# Designing a nanobody against a plant RNA methyltransferase

The target is an RNA methyltransferase from Pentapetalae, possibly a single domain of it.

Target sequence: MGFTHRESGTMLGAPKQFLSVTKWIHLNWGDDGLISLFTKIWRLLHPGGVFVLEPQPWESYEKNRRVSETTASNYRSIMFRPESFQEILLDKIGFRMVEDVTSGLSDTRTGFDRPIFAFYK

Starting nanobody, numbered sequentially along the chain: QVQLQESGGGLVQAGGSLRLSCAGSGRSVYISWMAWFRQAPGKEREFVSSISLKRKTTVYRDSVKGRFTIARDNAANAVYLQMNSLKPEDTAVYYCAAYRLGSPGPYWGQGTQVTVSS

Here is the predicted structure of the unmutated complex.
Amino acid sequence: MGFTHRESGTMLGAPKQFLSVTKWIHLNWGDDGLISLFTKIWRLLHPGGVFVLEPQPWESYEKNRRVSETTASNYRSIMFRPESFQEILLDKIGFRMVEDVTSGLSDTRTGFDRPIFAFYK
Amino acid sequence: QVQLQESGGGLVQAGGSLRLSCAGSGRSVYISWMAWFRQAPGKEREFVSSISLKRKTTVYRDSVKGRFTIARDNAANAVYLQMNSLKPEDTAVYYCAAYRLGSPGPYWGQGTQVTVSS
Repeated sequence: MGFTHRESGTMLGAPKQFLSVTKWIHLNWGDDGLISLFTKIWRLLHPGGVFVLEPQPWESYEKNRRVSETTASNYRSIMFRPESFQEILLDKIGFRMVEDVTSGLSDTRTGFDRPIFAFYK
Repeated sequence: QVQLQESGGGLVQAGGSLRLSCAGSGRSVYISWMAWFRQAPGKEREFVSSISLKRKTTVYRDSVKGRFTIARDNAANAVYLQMNSLKPEDTAVYYCAAYRLGSPGPYWGQGTQVTVSS
């Protein structure tokens, strides 16, 4: 069973390390890989389905840009930075709405939360 | 299909300015983002700047932020790149790119040469 099937139709659960996989696909495959991933997720969802995303910040991309020559090359050419992912998913990919679900997953003990968004088909 | 034509390149001294233009033809109502990339000799193509056409959100590579400005002219259906305080390291072929809603990959223009002499 692939992660894609378990994540594409699932309502929001507890945050896991799998929520950061988007950055690694983006660095390894560039903007084309990111757009292909988002497009495929949208196509596989049923109407009313949800995609949950915790974007990694651009600083995280910078810190990891030199893992390979491929990631360094893609880092220089990435146009769709994480702060634009909400706009991309709504306006380019075609999700109908977005909900900030961070409060349902926040842990005040850490004092450090990244935004978590739910995008609805 | 979308056809993109760049113009405005040329030779300029360091510290100078150029304005690049990119005009789209065809059915551009579905264009969601337009962007500028550049490729210097012996180097890979790199991102320069982008603008989303619905929300007008702009992004710049760090090395051009504050010197370059991307803007859209809705009346002319064109996207511009105003390049100020040019440096020799800005020398490259500049490419326009456009992304359609729901389409894979961008459409590319043919490029325009920018040469900054010291």

All structures and binding effects here are computed predictions, and none is an experimental measurement.

## The loops facing the target's M79 and F80

Problem: Assume Y99M/S103T is introduced into the starting nanobody. Is binding predicted to drop?

Solution: Yes, it is predicted to drop sharply. In the binder's CDR3, Y99 rests against the target's M79 and F80, while S103 only grazes target K92. The variant has no reliable pose. Methionine may be a poor substitute for a flat ring on this hydrophobic patch, though the two changes are not tested separately.

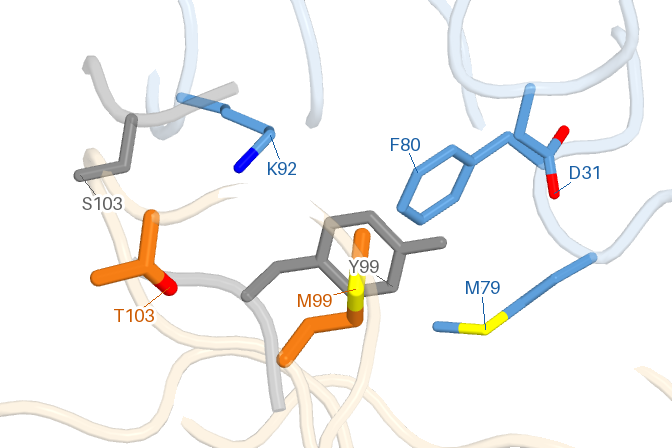
Y99M/S103T near target M79, F80 and K92, with old side chains in gray, new ones in orange and target residues in blue. The close-ups each come from a single predicted structure, whose polar contacts are dashed; some don't hold up in repeat predictions, and the text doesn't count them.

Problem: What is the expected effect of W33A/G102P on affinity?

Solution: A large decrease. Binder W33, in CDR1, spans the target's M79, F80, E87, I88 and K92, and G102 in CDR3 forms a hydrogen bond between its backbone and that of K92. Alanine removes bulk, while proline restricts the loop and lacks a backbone NH. Either could matter, and no dependable complex emerges to distinguish them.

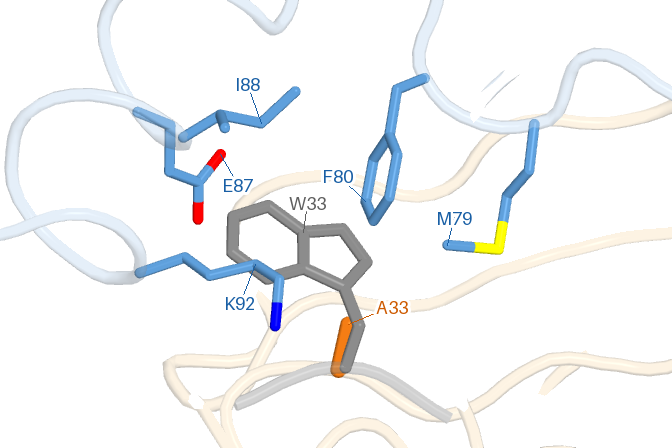
W33A, overlaid on the parent's pose, with target M79, F80, E87, I88 and K92.

Problem: Say we engineer Y99N/G105R into the binder. Is the prediction a gain, a loss or no real change?

Solution: A heavy predicted loss, with no settled binding position. Asparagine replaces the ring on target M79 and F80 with a small polar group. Binder G105 only brushes target D32, and although arginine could complement that acid, this part of CDR3 may lack room for it.

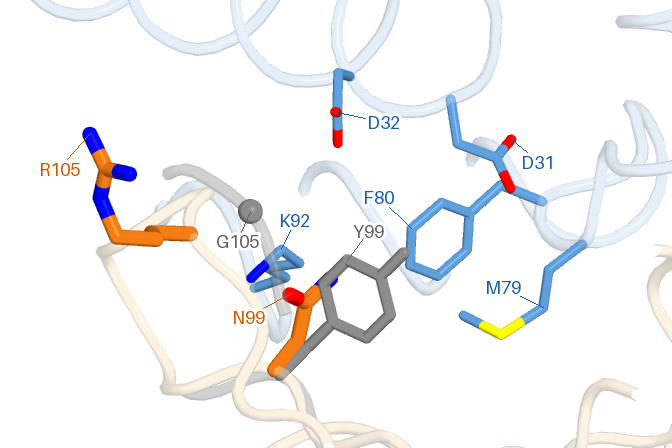
Y99N/G105R, overlaid on the parent's pose, with target D31, D32, M79 and F80.

Problem: Is my colleague right that S50V/G105E should bind more poorly than the parent sequence?

Solution: Yes, predicted binding is far weaker, and the variant cannot be docked with confidence. Binder S50, in CDR2, lies against target M79, where a branched valine might be crowded. Glutamate at 105 would approach the like-charged target D32. With both charges now tried there, losing glycine may matter more than charge, though each came with another change.

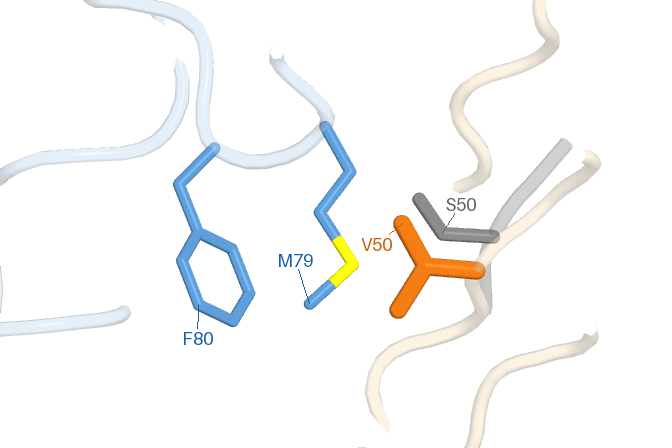
S50V beside target M79 and F80.

Problem: If I introduce A35L/R55K, what is predicted to happen to binding?

Solution: Predicted binding falls steeply, leaving no trustworthy pose. Binder A35, in CDR1, sits against target M79, and leucine may overfill that space. R55, in CDR2, lies along target E87 and D91 and forms a salt bridge with D91. Lysine keeps the charge but lacks arginine's broad, flat hydrogen-bonding group.

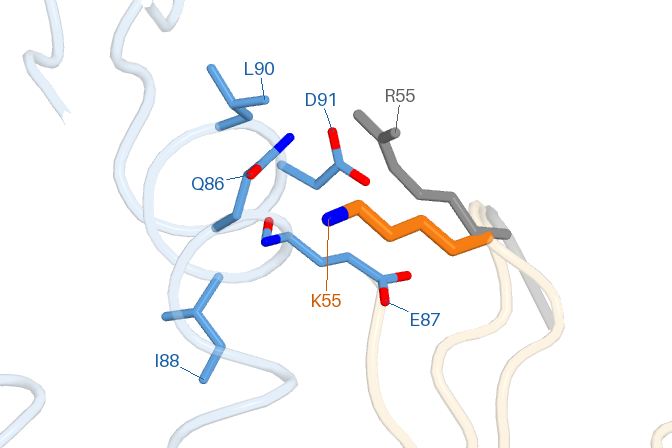
R55K, overlaid on the parent's pose, near target E87 and D91.

## The target's helical face from E83 to K92

Problem: Assume S32D/K54R/L101I is introduced. Is binding predicted to drop?

Solution: No, it is predicted to rise, and this variant becomes the parent sequence. In CDR1, binder S32 hardly reaches target K92, whereas aspartate lies against it and forms a salt bridge. R54, in CDR2, keeps the lysine's salt bridge to target D91. In CDR3, L101 touches only K92, while isoleucine also reaches the hydrophobic I35 and F80.

The pose shifts as well. Framework R45 gains hydrogen bonds to target S77 and the R76 backbone, while binder W33 leaves M79 and binder E44 loses its hydrogen bond to target S73. The new charge pair and broader hydrophobic contact plausibly help, but no single change can take the credit.

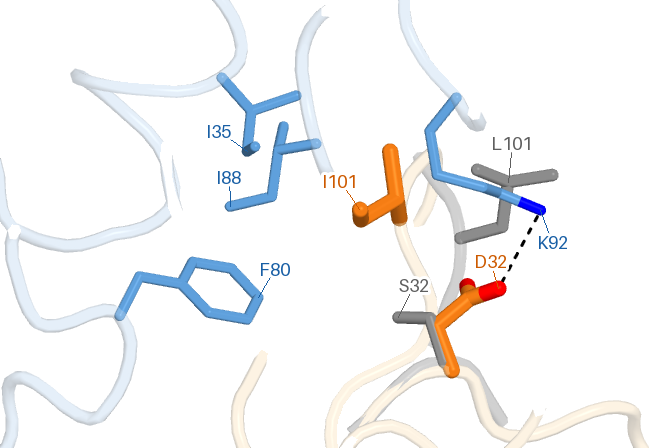
L101I and S32D near target I35, F80 and K92, with the old binder overlaid on the new pose.

Problem: What is the expected effect of S52T/I101G on the new parent's affinity?

Solution: A large decrease. In CDR2, T52 keeps the serine's hydrogen bond to target E87 and adds some packing. G101, however, makes no lasting contact, giving up target I35, F80 and K92. Binder D32 also stops packing against K92, and W33 against E87. The missing isoleucine seems the likelier cause.

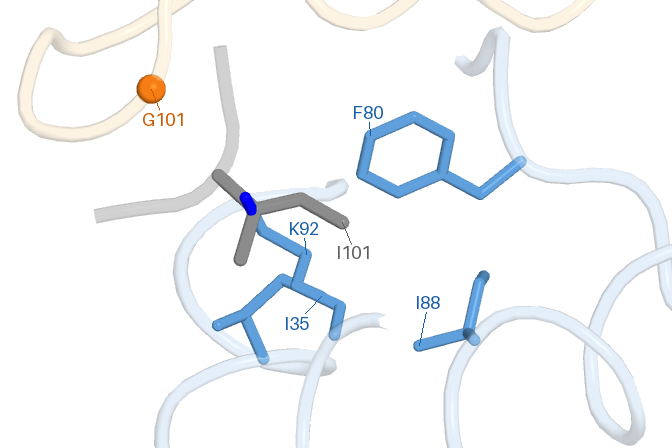
I101G beside target I35, F80 and K92.

Problem: Say we engineer R55N/T57R/V59I into CDR2. Is the prediction a gain, a loss or no real change?

Solution: A severe predicted loss, with no credible complex. Neutral asparagine cannot keep R55's salt bridge to target D91. Binder T57 hydrogen-bonds to target E87, and arginine may be too long for that spot despite its suitable charge. Isoleucine adds bulk where V59 meets target R81 and E83. Their separate effects are unknown.

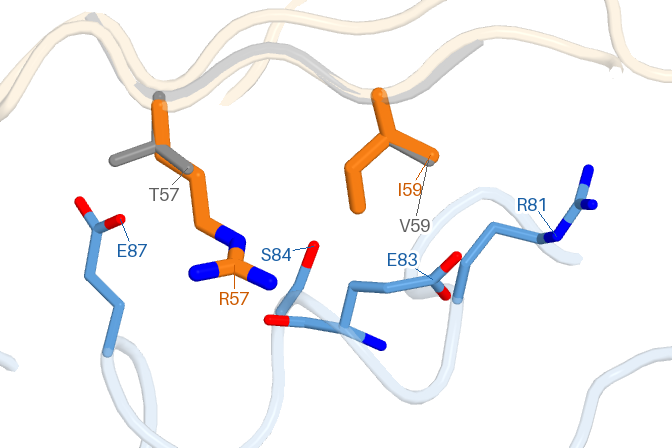
V59I and T57R, overlaid on the parent's pose, with target R81, E83 and E87.

Problem: My colleague expects A35I/T57R to bind more poorly than the parent sequence. Do the predictions agree?

Solution: Yes, predicted binding is much weaker, and the pose is unresolved. Isoleucine enlarges the binder's small contact with target M79, while arginine again replaces the threonine bonded to E87. Crowding at either site is plausible, and both positions have already featured in unfavorable combinations.

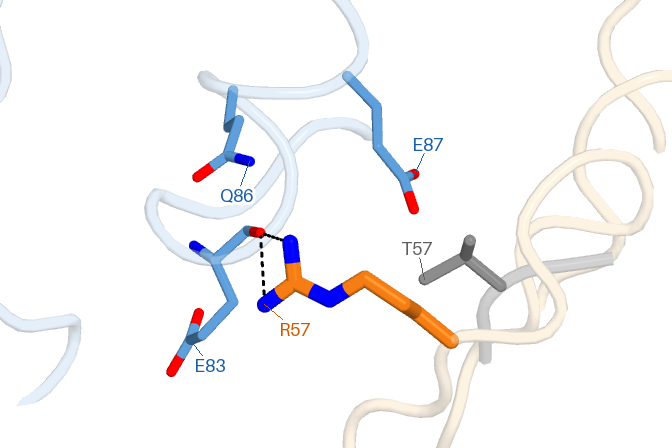
T57R near target E83, Q86 and E87.

Problem: If I introduce S28L/S52L, what is predicted to happen to binding?

Solution: Predicted binding decreases greatly. Binder position 28, in CDR1, makes no persistent target contact as either residue. L52 trades the serine's hydrogen bond to target E87 for packing on E87 and I88. Binder T57 gains packing on E87, but W33 loses it, and I101 leaves F80. Leucine may be competing with the tryptophan for space, though an indirect effect of S28L remains possible.

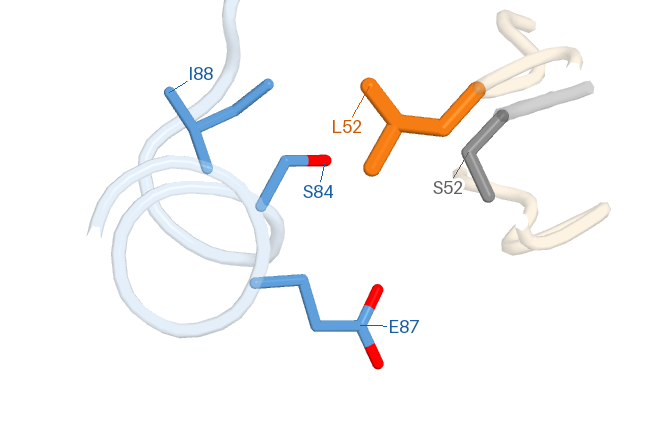
S52L beside target S84, E87 and I88.

Problem: Assume W33A/S52L is introduced. Is binding predicted to drop?

Solution: No, it is predicted to rise, and this variant is the new parent sequence. Binder W33 covers target F80, E87 and I88, whereas alanine touches only F80. L52 again gives up the hydrogen bond to E87, but now packs against both F80 and E87. Binder R54 gains packing on D91 as R55 loses it, I101 leaves F80, and framework R61 nears the like-charged target R81.

Each change has appeared in a much weaker variant with a different partner. A reasonable inference is that removing the tryptophan makes room for leucine to reach F80, so the two work as a pair.

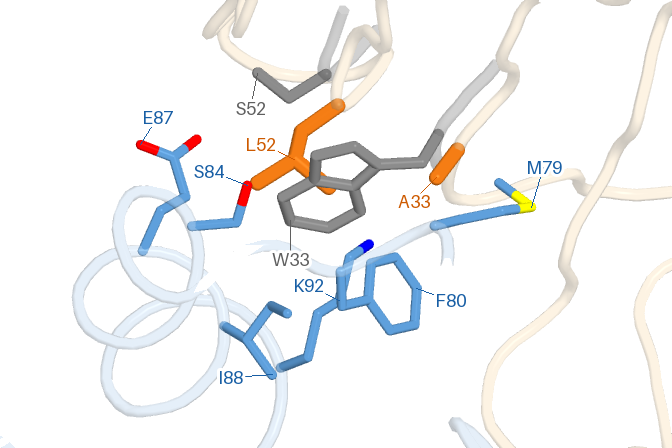
W33A/S52L with target M79, F80, E87 and I88.

Problem: What is the expected effect of L52R/R55G on this parent's affinity?

Solution: A large decrease. Binder R52 forms salt bridges to target E87 and D91 and touches I88, but the leucine's contact with F80 is gone. G55 scarcely reaches E87 and loses the arginine's bridge to D91. The pose shifts, costing binder D32 its packing on K92, framework F37 its contact with I78, and framework E44 its bridge to R66. New salt bridges apparently do not make up for these losses.

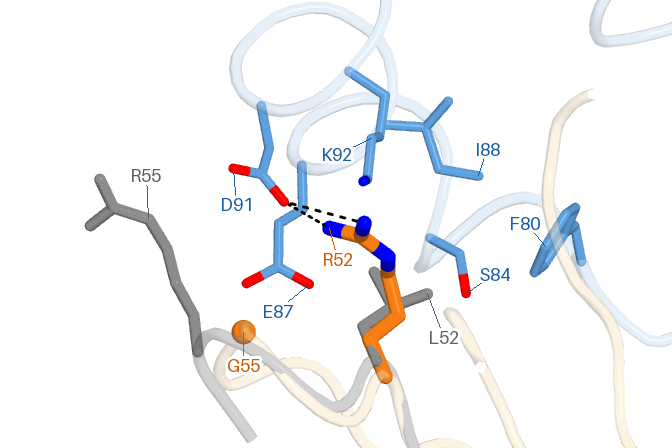
L52R/R55G with target F80, E87, I88 and D91.

## CDR3 and its neighbors across the interface

Problem: Say we engineer A33M/P106S into the binder. Is the prediction a gain, a loss or no real change?

Solution: No real change is predicted, so the parent sequence stays. Binder M33 adds target M79 to the alanine's contact with F80, while S106 in CDR3 keeps little of the proline's contact with M79. Binder I101 regains F80, but L52 loses it, and binder D32 no longer packs against K92. The gains and losses may simply cancel.

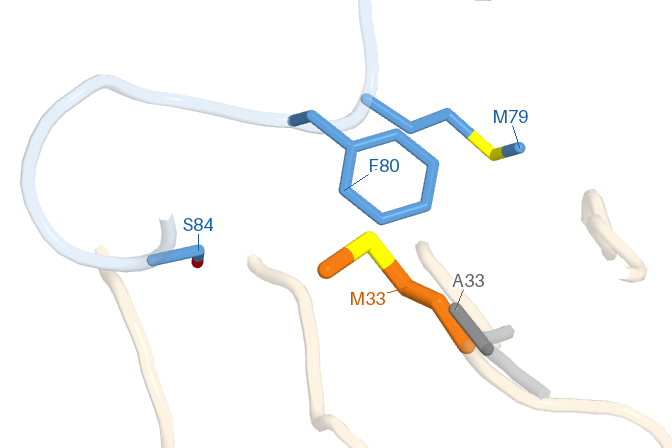
A33M beside target M79 and F80.

Problem: Is my colleague right that R55N/G105K should bind more poorly than the parent sequence?

Solution: Yes, by a wide predicted margin. Binder N55 hydrogen-bonds to target E87 but loses the salt bridge to D91. In the parent, the backbone of G105 hydrogen-bonds to target D32, whereas lysine finds no stable contact despite its complementary charge. Binder L52 also leaves E87, and F37 leaves I78. Both changes remove a polar link, so either may contribute.

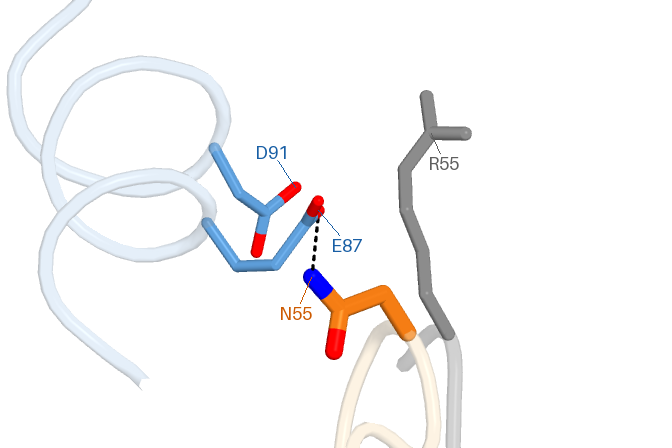
R55N near target E87 and D91.

Problem: If I introduce A35S/Y99F/I101L, what is predicted to happen to binding?

Solution: Predicted binding drops a long way, and no reliable pose remains. In this parent, Y99 contacts target D31, D32, M79 and F80 and hydrogen-bonds to target D32, including its backbone. Phenylalanine keeps the ring but lacks the hydroxyl. Serine adds polarity beside M79, and leucine reshapes the contact with target I35 and K92. Each change looks conservative, but together they may spoil a close fit.

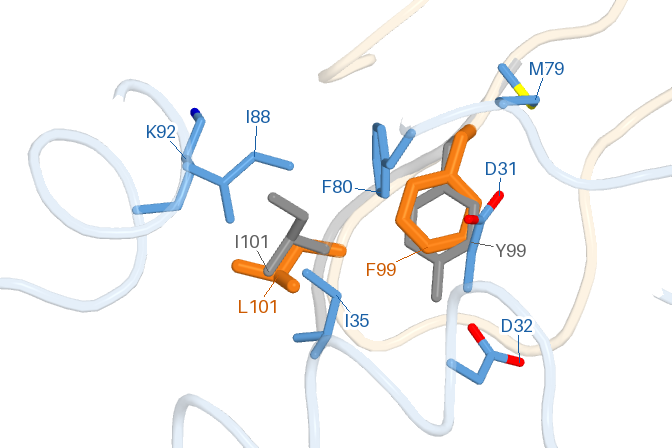
Y99F and I101L with target D31, D32, I35, M79, F80 and K92.

Problem: Assume D32E/L52S/R55K is introduced. Is binding predicted to drop?

Solution: Yes, it is predicted to drop steeply, with the binder's placement uncertain. Both charges are preserved, but the side chains bridging to target K92 and D91 change reach or shape. Serine at 52 removes the leucine on F80 and E87. With position 33 now alanine, that may leave a hollow the original tryptophan used to fill.

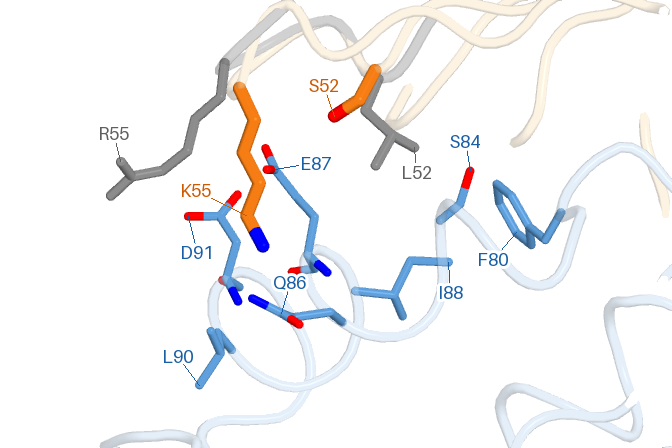
L52S and R55K, overlaid on the parent's pose, with target F80, E87 and D91.

## CDR1 contacts with the target's M79 and K92

Problem: What is the expected effect of A35F/A97V on affinity?

Solution: A large decrease. In the parent, binder A35 touches target M79 and A97, in CDR3, grazes it. The variant docks differently, with F35 against target V21 and W24, and V97 against L19. The larger side chains probably leave too little room for M79 in the original arrangement.

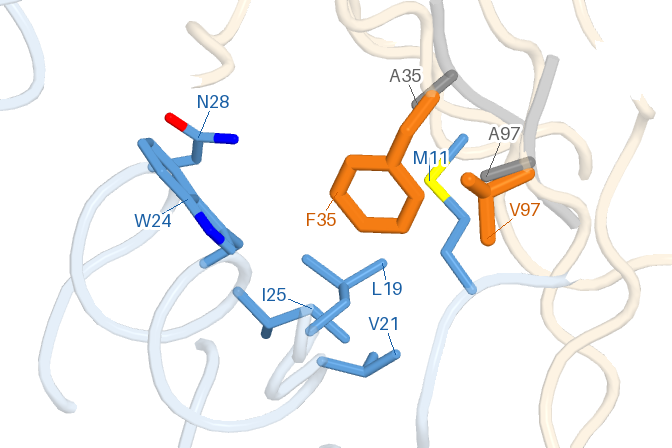
A35F/A97V near target L19, V21 and W24, with the old binder overlaid on the new pose.

Problem: Say we engineer D32P/S50D into the binder. Is the prediction a gain, a loss or no real change?

Solution: A large predicted loss, again in a different pose. Binder position 32 gives up its salt bridge to target K92, and the proline lies against Y120. Binder S50 lightly touches target M79 and S84, whereas D50 pairs with R96 and contacts M97. Putting a charge beside M79 while stiffening CDR1 may disfavor the original site.

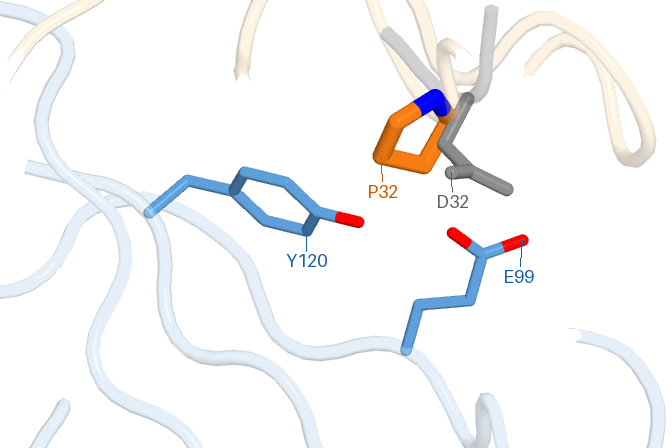
D32P near target E99 and Y120, with the old binder overlaid on the new pose.

Problem: My colleague expects D32S/R54I to bind more poorly than the parent sequence. Do the predictions agree?

Solution: Yes, predicted binding is far weaker, and no convincing complex forms. The changes remove the charges that pair binder D32 with target K92 and binder R54 with target D91. The starting nanobody docks with serine at 32, which casts suspicion on R54I, although the surrounding residues now differ.

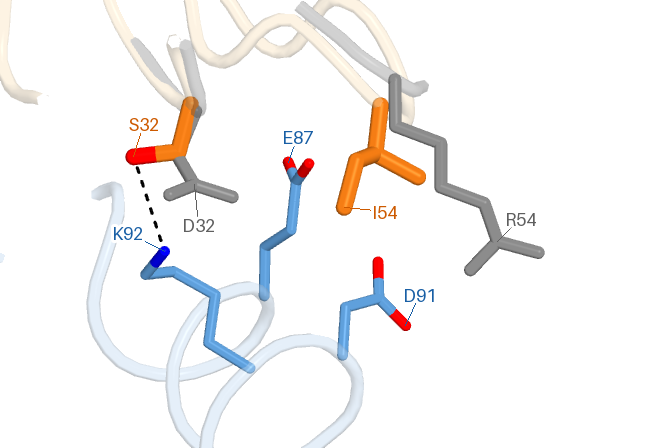
R54I and D32S with target E87, D91 and K92.

## What this target wants from a binder

The best design carries S32D/W33A/S52L/K54R/L101I. It is predicted to bind far better than the starting nanobody, with a confidently modelled interface.

Final sequence: QVQLQESGGGLVQAGGSLRLSCAGSGRSVYIDAMAWFRQAPGKEREFVSSILLRRKTTVYRDSVKGRFTIARDNAANAVYLQMNSLKPEDTAVYYCAAYRIGSPGPYWGQGTQVTVSS

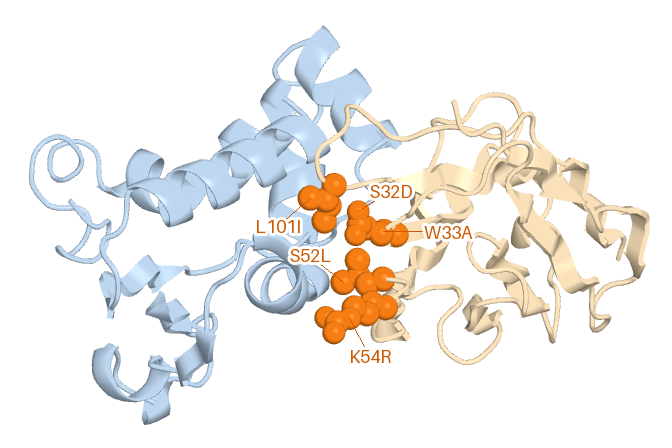
The final complex, with the target in pale blue, the binder in pale orange and side chains that differ from the start as orange spheres.

Because every variant combines changes, the preferences at single positions are inferences.

Around the target's M79 and F80, the predictions favor closely fitted hydrophobic contacts. On the binder, that means tyrosine at 99, which also hydrogen-bonds to target D32, small residues at 35 and 50, and leucine at 52 paired with alanine at 33. Methionine at 33 appears tolerable alongside P106S. Isoleucine at 101 covers target I35 and K92, and glycine at 105 lets the backbone reach target D32.

Along the target's helix, they favor complementary charges: binder aspartate at 32 for K92, and arginines at 54 and 55 for D91. The framework also carries part of the interface, with F37, F47 and W108 lying along target S77 to R81, R45 bonding to R76 and S77, and E44 pairing with R65 and R66.

The predictions argue against bulk at binder position 35, arginine at 57, charged residues at 105, stripping the side chain from 101, and replacing Y99 or R55, even conservatively. They also favor choosing positions 33 and 52 together, since the side chain that suits one seems to depend on the space left by the other.